Mutating an antibody against a Pasteurellaceae DUF1456 protein

The target, a DUF1456 domain-containing protein from Pasteurellaceae, or possibly one domain of it: MNLLSMTKNQIFNLLYNLSGYSFNEKAFVELLKKRGFEASTGKIRNWRRANTDNQNYRPVPDFVLEVIFEEFFKAKRANDGVLTLPFIQPVKKIEEK

The starting antibody variable domains: VH: EVQLVESGGGLIQPGGSLRLSCVVSGFDITFSYMSWIRQAPGKGLEWVSVIYFFVLTDYADSVKGRFTISRDSSQNTLYLQMNSLRAEDTAVYYCARQGRRNDAWGQGTLVTVSS VL: DIQMTQSPSPLSASVGDRVTITCQASQDISKILNWYQQKPGKAPKLLIHDAKSLKAGVPSRFSGSGSGTDFTFTISSLQPEDIATYYCQQRYISPRTFGGGTKVEIK

This is the structural model for those sequences.
Amino acid sequence: MNLLSMTKNQIFNLLYNLSGYSFNEKAFVELLKKRGFEASTGKIRNWRRANTDNQNYRPVPDFVLEVIFEEFFKAKRANDGVLTLPFIQPVKKIEEK
Amino acid sequence: EVQLVESGGGLIQPGGSLRLSCVVSGFDITFSYMSWIRQAPGKGLEWVSVIYFFVLTDYADSVKGRFTISRDSSQNTLYLQMNSLRAEDTAVYYCARQGRRNDAWGQGTLVTVSS
Amino acid sequence: DIQMTQSPSPLSASVGDRVTITCQASQDISKILNWYQQKPGKAPKLLIHDAKSLKAGVPSRFSGSGSGTDFTFTISSLQPEDIATYYCQQRYISPRTFGGGTKVEIK
Repeated sequence: MNLLSMTKNQIFNLLYNLSGYSFNEKAFVELLKKRGFEASTGKIRNWRRANTDNQNYRPVPDFVLEVIFEEFFKAKRANDGVLTLPFIQPVKKIEEK
Repeated sequence: EVQLVESGGGLIQPGGSLRLSCVVSGFDITFSYMSWIRQAPGKGLEWVSVIYFFVLTDYADSVKGRFTISRDSSQNTLYLQMNSLRAEDTAVYYCARQGRRNDAWGQGTLVTVSS
Repeated sequence: DIQMTQSPSPLSASVGDRVTITCQASQDISKILNWYQQKPGKAPKLLIHDAKSLKAGVPSRFSGSGSGTDFTFTISSLQPEDIATYYCQQRYISPRTFGGGTKVEIK
């Protein structure tokens, strides 16, 4: 599947995984809330669904795509023009060391 | 200074084709949220198409399959290819950047589809 | 598609009147709604973004409110230069539909 044939939900799911937000769902929820948008892990899960026949499928809103694209540009700028993926780290464990 | 200048409008017969151009200065359109919006004479605004991040395009149902939005980043120019034109496509066509707070609009170009 | 129902249309008022225009979305669009002013022969001009945020340079007599499905645009004291057609637009999801417009005229 090439990018030109992907749906908006498929593109969002790809970016969500590549960014590393899939390992830190709370971080993306909080990012959307900080921008003034209502968000939850449930809504994000529904926006990641590609199958339109699924009862929980919801088309991803434009602002969600805008926010996640902006995160990639911000990560690139923060790393001297080099985009390293993922740029979101898993939730830290309490134990260790 | 931000400027958007549309061109390519004119009189065309039903079934014909036109390509609209929007030459942009003052910002880079490559990853901007760029739209075409039209307004039939004496009517309201109708969103037509959007392109963002080069890989995402979307269209109003009324133009889907007939119109194609594209851009040339090297010339900072947005295009709308309009095929199979109908009388109801008659309108002023605006090129716009529609960011969250950063709207910029051109002056529009008139497309008239008439026998 | 999200339908945007705008009322009234048209509207006549006197200089100094409080003018209220409403916009109703067919589904929840959060606060992701813009208000535009369009004068004859001109491109639309953004006045208010995200339901209530005034763009810099826009007079304080203009205001907006609402969230979810019901939105209100208000001119607190109509001035002669406010003669225009006003549109709402949702930016929640494409197609980014406009309301039908409200033409404001002076009596």

Residues are numbered sequentially along each chain. The target site combined a hydrophobic helical surface (I11, L65, F69, F73), charged residues (K8, D62, E66), and a neighbouring patch of F63 and loop residues (G36, F37, P59, P61). The heavy chain covered the helical surface and the light chain the loops. All structures were computed rather than measured, as was every verdict on whether binding rose, fell or held. Each mutant was compared with the current lead, initially the starting antibody.

The first mutant combined heavy-chain F53E with light-chain R91Y and R96K. F53 had packed on target F69 and F73, while both arginines formed salt bridges to target E66, and R96 also to D62. The modelled interface deteriorated, and no reliable pose emerged. Placing a carboxylate against aromatic rings while disturbing salt bridges was plausibly costly.

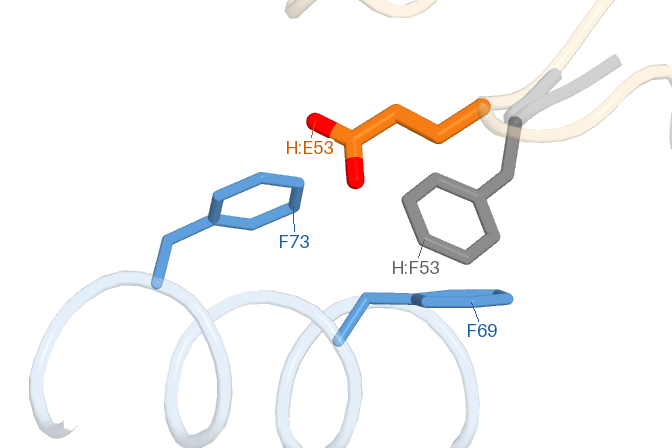
Heavy-chain F53E beside target F69 and F73, with the old side chain gray, the new one orange and target residues blue. Only one of the repeated predictions is pictured each time, with dashes for its possible hydrogen bonds; the text follows the consensus of the predictions, so the two can differ.

Next came light-chain K31V, I93M and R96Y. K31 had rested on target G36, I93 on P59 and P61, and R96 had paired with the two acids. The set was predicted to be tolerated, leaving the lead unchanged. V31 met target F37, M93 kept P59, and Y96 hydrogen-bonded to D62, perhaps compensating for the lost salt bridges.

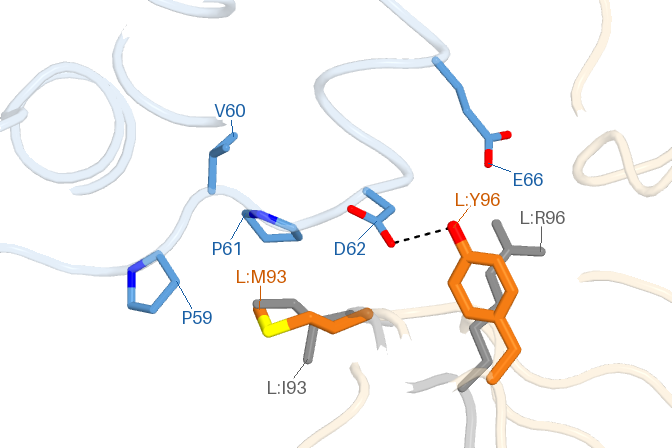
Light-chain I93M and R96Y with target P59, P61, D62 and E66.

Heavy-chain Y52Q was paired with light-chain R96K. Y52 had only grazed target K8, D62 and L65, whereas R96 bridged D62 and E66. The modelled interface held level, and neither mutation was kept. Q52 stayed marginal and K96 merely packed on target D62, suggesting that those salt bridges were dispensable.

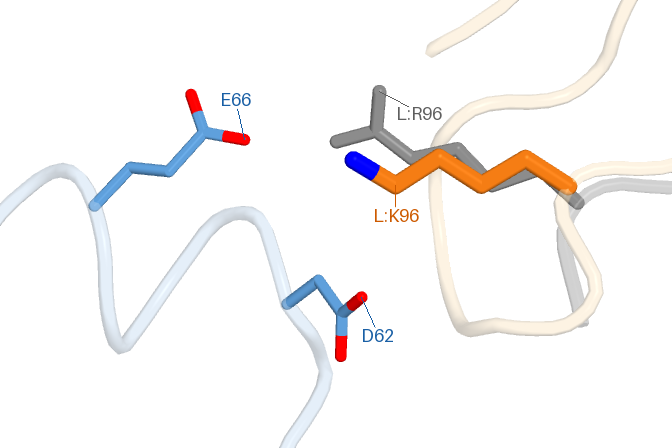
Light-chain R96K with target D62 and E66.

Heavy-chain L56F and light-chain Y92D followed. L56 had packed on target I11 and F69; Y92 lay on P61 and F63 and made a backbone-to-backbone hydrogen bond with D62. This pair was predicted to be damaging, and its pose was uncertain. Aspartate may have suited neither the hydrophobic patch nor the nearby negative charge.

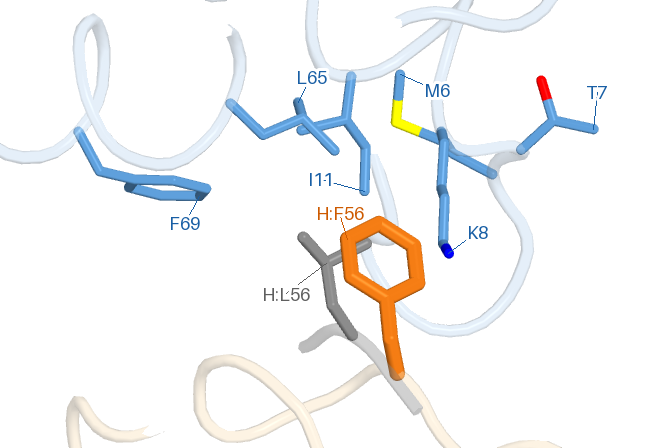
Heavy-chain L56F among target K8, I11, L65 and F69.

Another mutant carried heavy-chain F31L and Y52L with light-chain S94W. F31 had touched target F73, Y52 made only glancing contact, and S94 hydrogen-bonded to target D62. The modelled interface deteriorated sharply, with no dependable pose. Tryptophan could have crowded a site that fitted serine, though the leucines may have contributed.

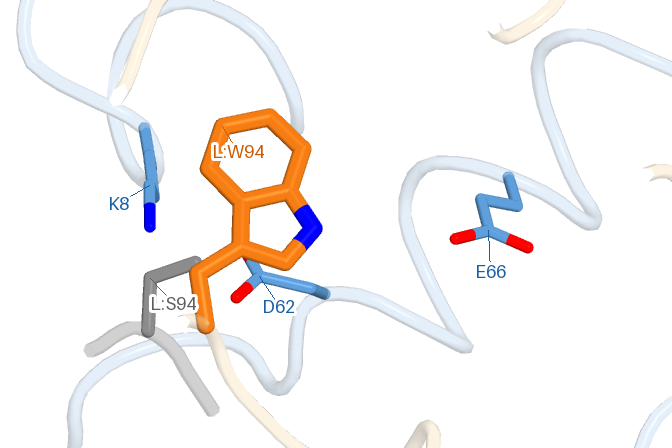
Light-chain S94W near target K8, D62 and E66.

Heavy-chain F53S and light-chain S94D altered the residues facing target F69 and F73 and target D62, respectively. Together they were predicted to be severely damaging, and the antibody could not be placed with confidence. Serine offered little packing surface, and the new aspartate probably repelled target D62.

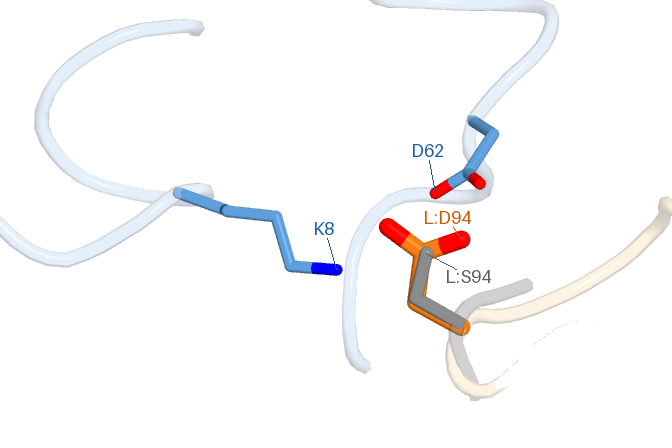
Light-chain S94D, laid onto the earlier design's pose, with target K8 and D62.

Heavy-chain Y52N, F53Q and R100S replaced the marginal tyrosine, the ring on target F69 and F73, and an arginine close to the like charge of target R35. The trio was predicted to be tolerated but was not adopted. Q53 still touched target F69, while N52 and S100 made no lasting contact. Heavy-chain F54 moved onto target I11, L15 and F69, possibly replacing lost packing.

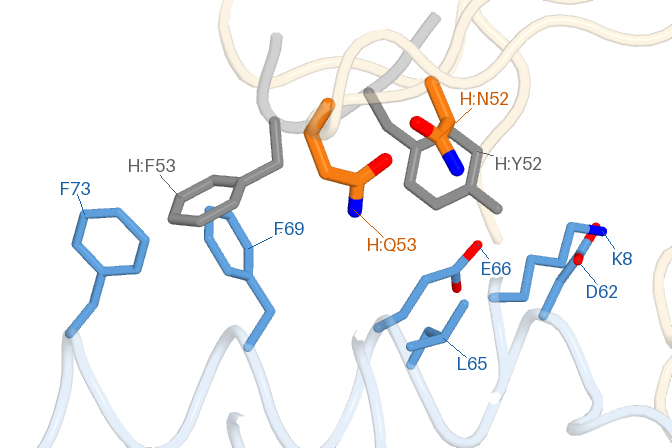
Heavy-chain F53Q and Y52N with target D62, L65, F69 and F73.

Heavy-chain Y52W and F53Y again changed the lightly engaged tyrosine and its neighbour on target F69 and F73. The modelled interface improved, and this mutant became the current lead. W52 packed on target D62, L65 and E66, and Y53 on E66 and F69. The larger indole likely filled space that tyrosine had barely reached, although the mutations were not separated.

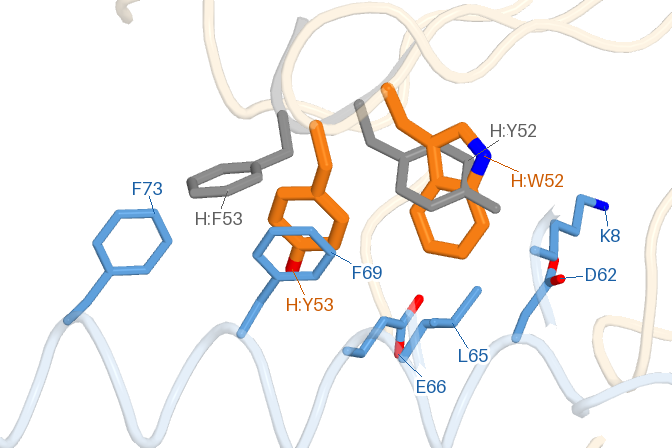
Heavy-chain F53Y and Y52W with target D62, L65, E66 and F69.

Heavy-chain F31M and D58F then altered a contact with target F73 and a salt bridge with target K8. They were predicted to be advantageous, and both were carried forward. M31 retained target F73, F58 packed on K8, and light-chain S94 gained a backbone hydrogen bond to that lysine. An aromatic face against lysine's long hydrocarbon stem may have served as well as an exposed ion pair.

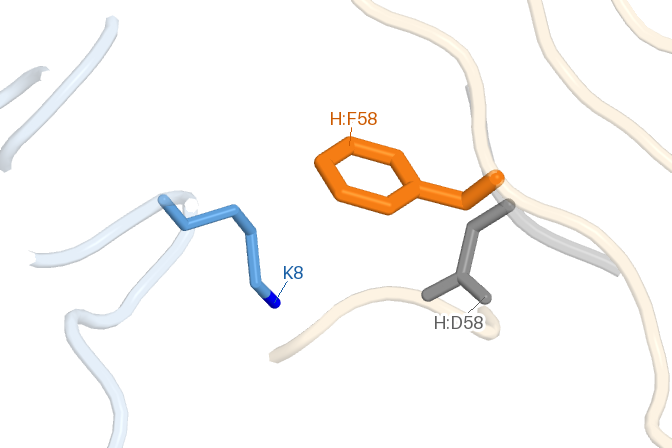
Heavy-chain D58F beside target K8.

Heavy-chain Y53R was combined with light-chain I32M. Y53 had covered target E66, F69 and F73, and I32 had touched F37 and F63. The modelled interface deteriorated. R53 formed a salt bridge with target E70, M32 kept only F37, and heavy-chain M31 left target F73. The new charge pair apparently did not repay the lost hydrophobic contact.

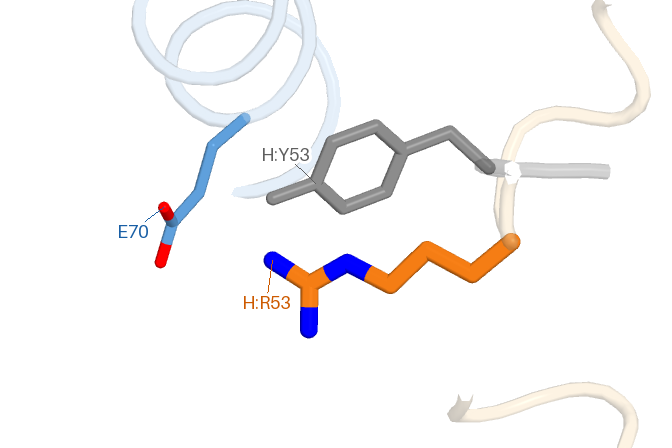
Heavy-chain Y53R near target E70, with the old binder laid onto the new pose.

Heavy-chain Y53F and light-chain S94L each removed a hydroxyl. Y53 lay on the target helix around F69, and S94 bonded to target D62 through side chain and backbone, and to K8 through backbone. The prediction was strongly damaging, without a trustworthy pose. Since phenylalanine had occupied heavy-chain position 53 at the start, the leucine seemed the likelier cause.

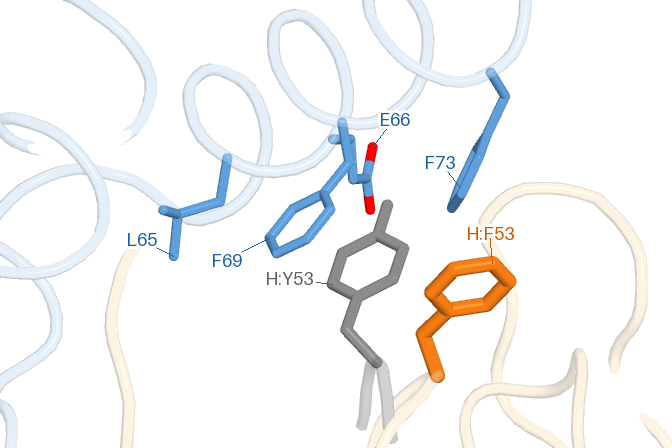
Heavy-chain Y53F, laid onto the earlier design's pose, with target E66, F69 and F73.

Heavy-chain L56F returned with light-chain S94V. In the current lead, L56 touched target I11, and S94 held its bonds to K8 and D62. The modelled interface deteriorated markedly. F56 added contact with target F69, but V94 only brushed K8 and D62, so the missing hydrogen bonds probably outweighed the extra packing.

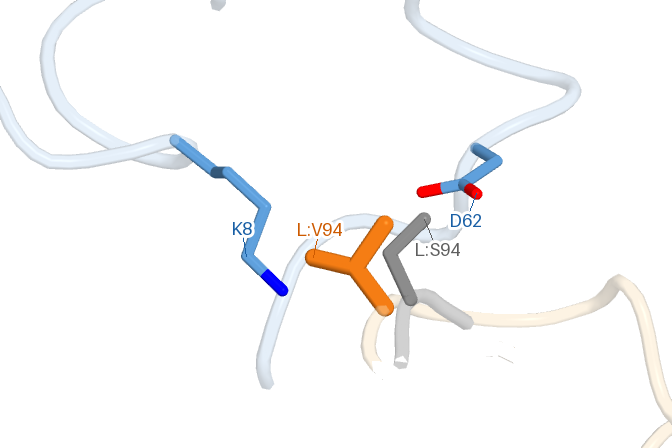
Light-chain S94V with target K8 and D62.

Heavy-chain L56F was also tried with light-chain S30N and R91K. L56 rested on target I11, S30 had no stable contact, and R91 by now only skimmed target D62 and E66. This combination was predicted to be advantageous and became the current lead. F56 spanned target I11, L65 and F69, while N30 and K91 stayed peripheral. Heavy-chain R100 gained contacts with target F63 and the G36 backbone. The ring probably fitted well, implying that its earlier partners had caused those losses.

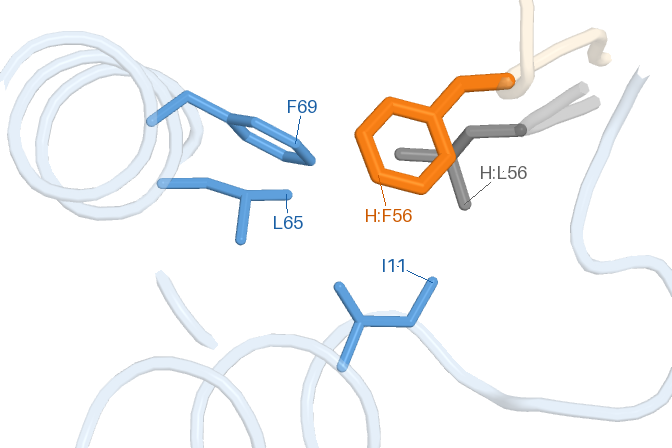
Heavy-chain L56F with target I11, L65 and F69.

Heavy-chain Y53F and light-chain S94V changed the ring on target E66 and F69 and the serine bonded to D62. Here the modelled interface deteriorated. F53 kept the same contacts and V94 kept the backbone bond, pointing to the lost serine side-chain hydrogen bond as the likely cost.

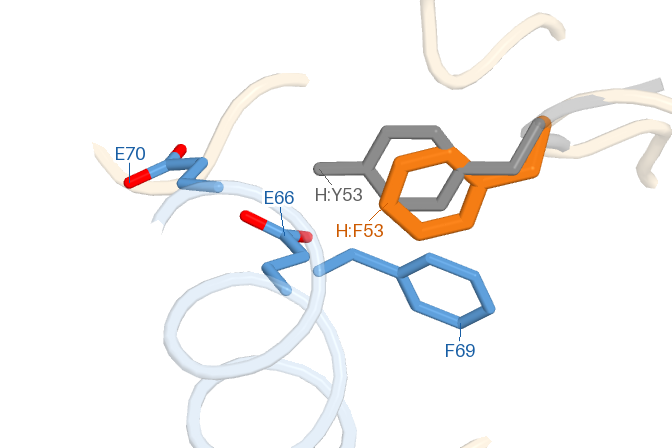
Heavy-chain Y53F with target E66, F69 and E70.

Heavy-chain Y53E and F58I replaced the rings on target E66 and F69 and on target K8. The pair was predicted to be damaging. E53 scarcely reached target F69 and F73, I58 still packed on K8, and heavy-chain F56 lost target L65. Glutamate presumably sat poorly near the acidic target E66 and E70.

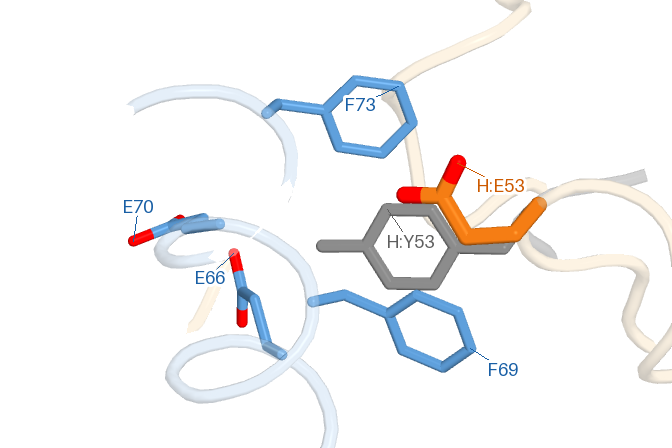
Heavy-chain Y53E with target E66, F69, E70 and F73.

Heavy-chain F54Y and V55Q lay at the margin: F54 had no consistent contact, and V55 just reached target L3. The modelled interface deteriorated. Y54 packed on target L3 and F69, while Q55 made no steady contact. These contacts did not clearly explain the decline.

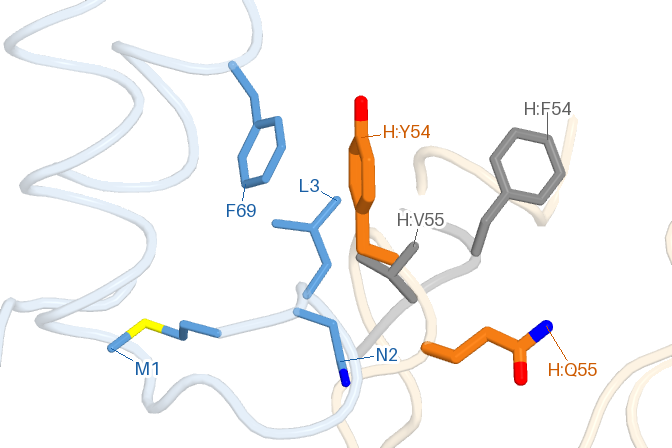
Heavy-chain V55Q and F54Y near target L3 and F69.

Heavy-chain D28T changed a residue without steady target contact, and light-chain I93L changed one resting on target P59. The modelled interface improved, and both entered the current lead. T28 remained unengaged and L93 stayed on target P59, while light-chain N30 gained a hydrogen bond to the target E38 backbone. A subtle shift in fit was possible, but the cause remained unclear.

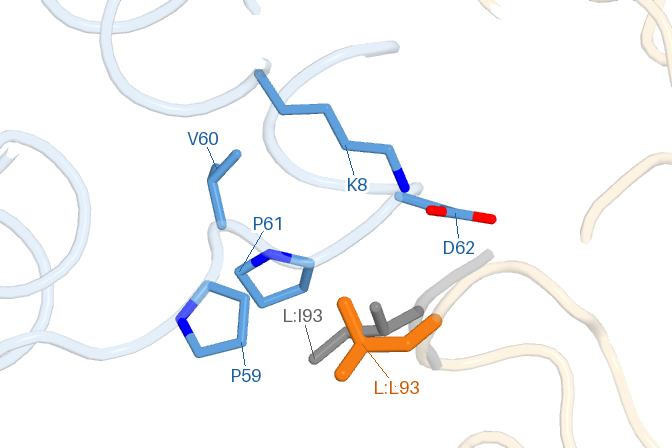
Light-chain I93L with target P59, V60 and P61.

Heavy-chain R101L accompanied light-chain Y92F. R101 had hydrogen-bonded to the target R35 backbone, and Y92 had packed on F37 and P61 while bonding to the D62 backbone. The result was predicted to be highly damaging. F92 kept that bond and target P61, exchanging F37 for F63. L101 disengaged, and heavy-chain R100 lost its bonds to the target R35 and G36 backbone. Losing this polar network probably mattered most, though neither mutation was tested alone.

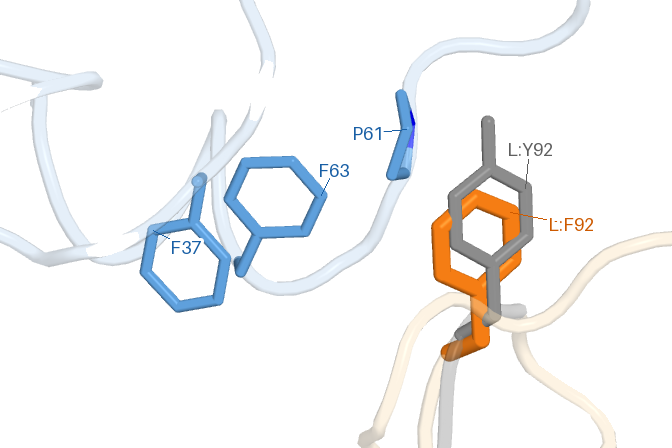
Light-chain Y92F with target F37, P61 and F63.

The best design was therefore the lead carrying heavy-chain D28T, F31M, Y52W, F53Y, L56F and D58F with light-chain S30N, R91K and I93L. Its modelled interface was confidently placed and greatly improved over the start.

Its sequences: VH: EVQLVESGGGLIQPGGSLRLSCVVSGFTITMSYMSWIRQAPGKGLEWVSVIWYFVFTFYADSVKGRFTISRDSSQNTLYLQMNSLRAEDTAVYYCARQGRRNDAWGQGTLVTVSS VL: DIQMTQSPSPLSASVGDRVTITCQASQDINKILNWYQQKPGKAPKLLIHDAKSLKAGVPSRFSGSGSGTDFTFTISSLQPEDIATYYCQQKYLSPRTFGGGTKVEIK

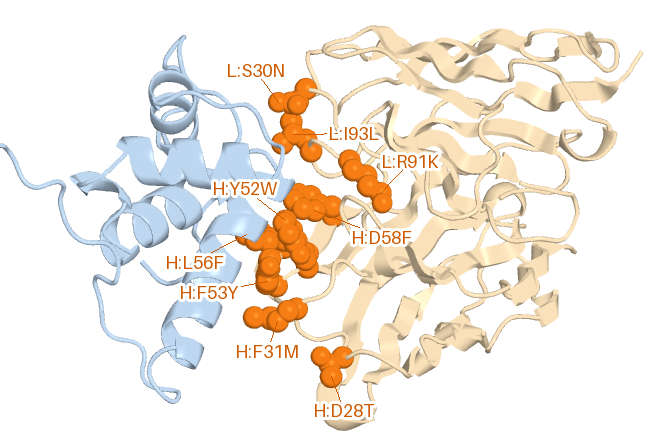
The whole final complex, with the target pale blue, the binder pale orange and side chains that differ from the start as orange spheres.

For this target, the predictions favored broad aromatic packing from the heavy chain: W52, Y53, F56 and F58 across target K8, I11, L65, E66 and F69, with M31 on target F73. On the light chain they favored hydrophobic cover of target F37, P59 and P61 by I32, Y92 and L93. The favored polar contacts were light-chain S94 and the Y92 backbone to target D62, and heavy-chain R100 and R101 to the target backbone at R35 and G36.

The predictions disfavored mutants that replaced the small hydrogen-bonding serine at light-chain 94, put a charge at heavy-chain 53 or an acid at light-chain 92, or exchanged heavy-chain R101 for leucine, although each of these came with other mutations. Salt bridges from heavy-chain D58 and light-chain R96 appeared replaceable. Overall, the predictions favored close packing and well-placed hydrogen bonds over added charge pairs.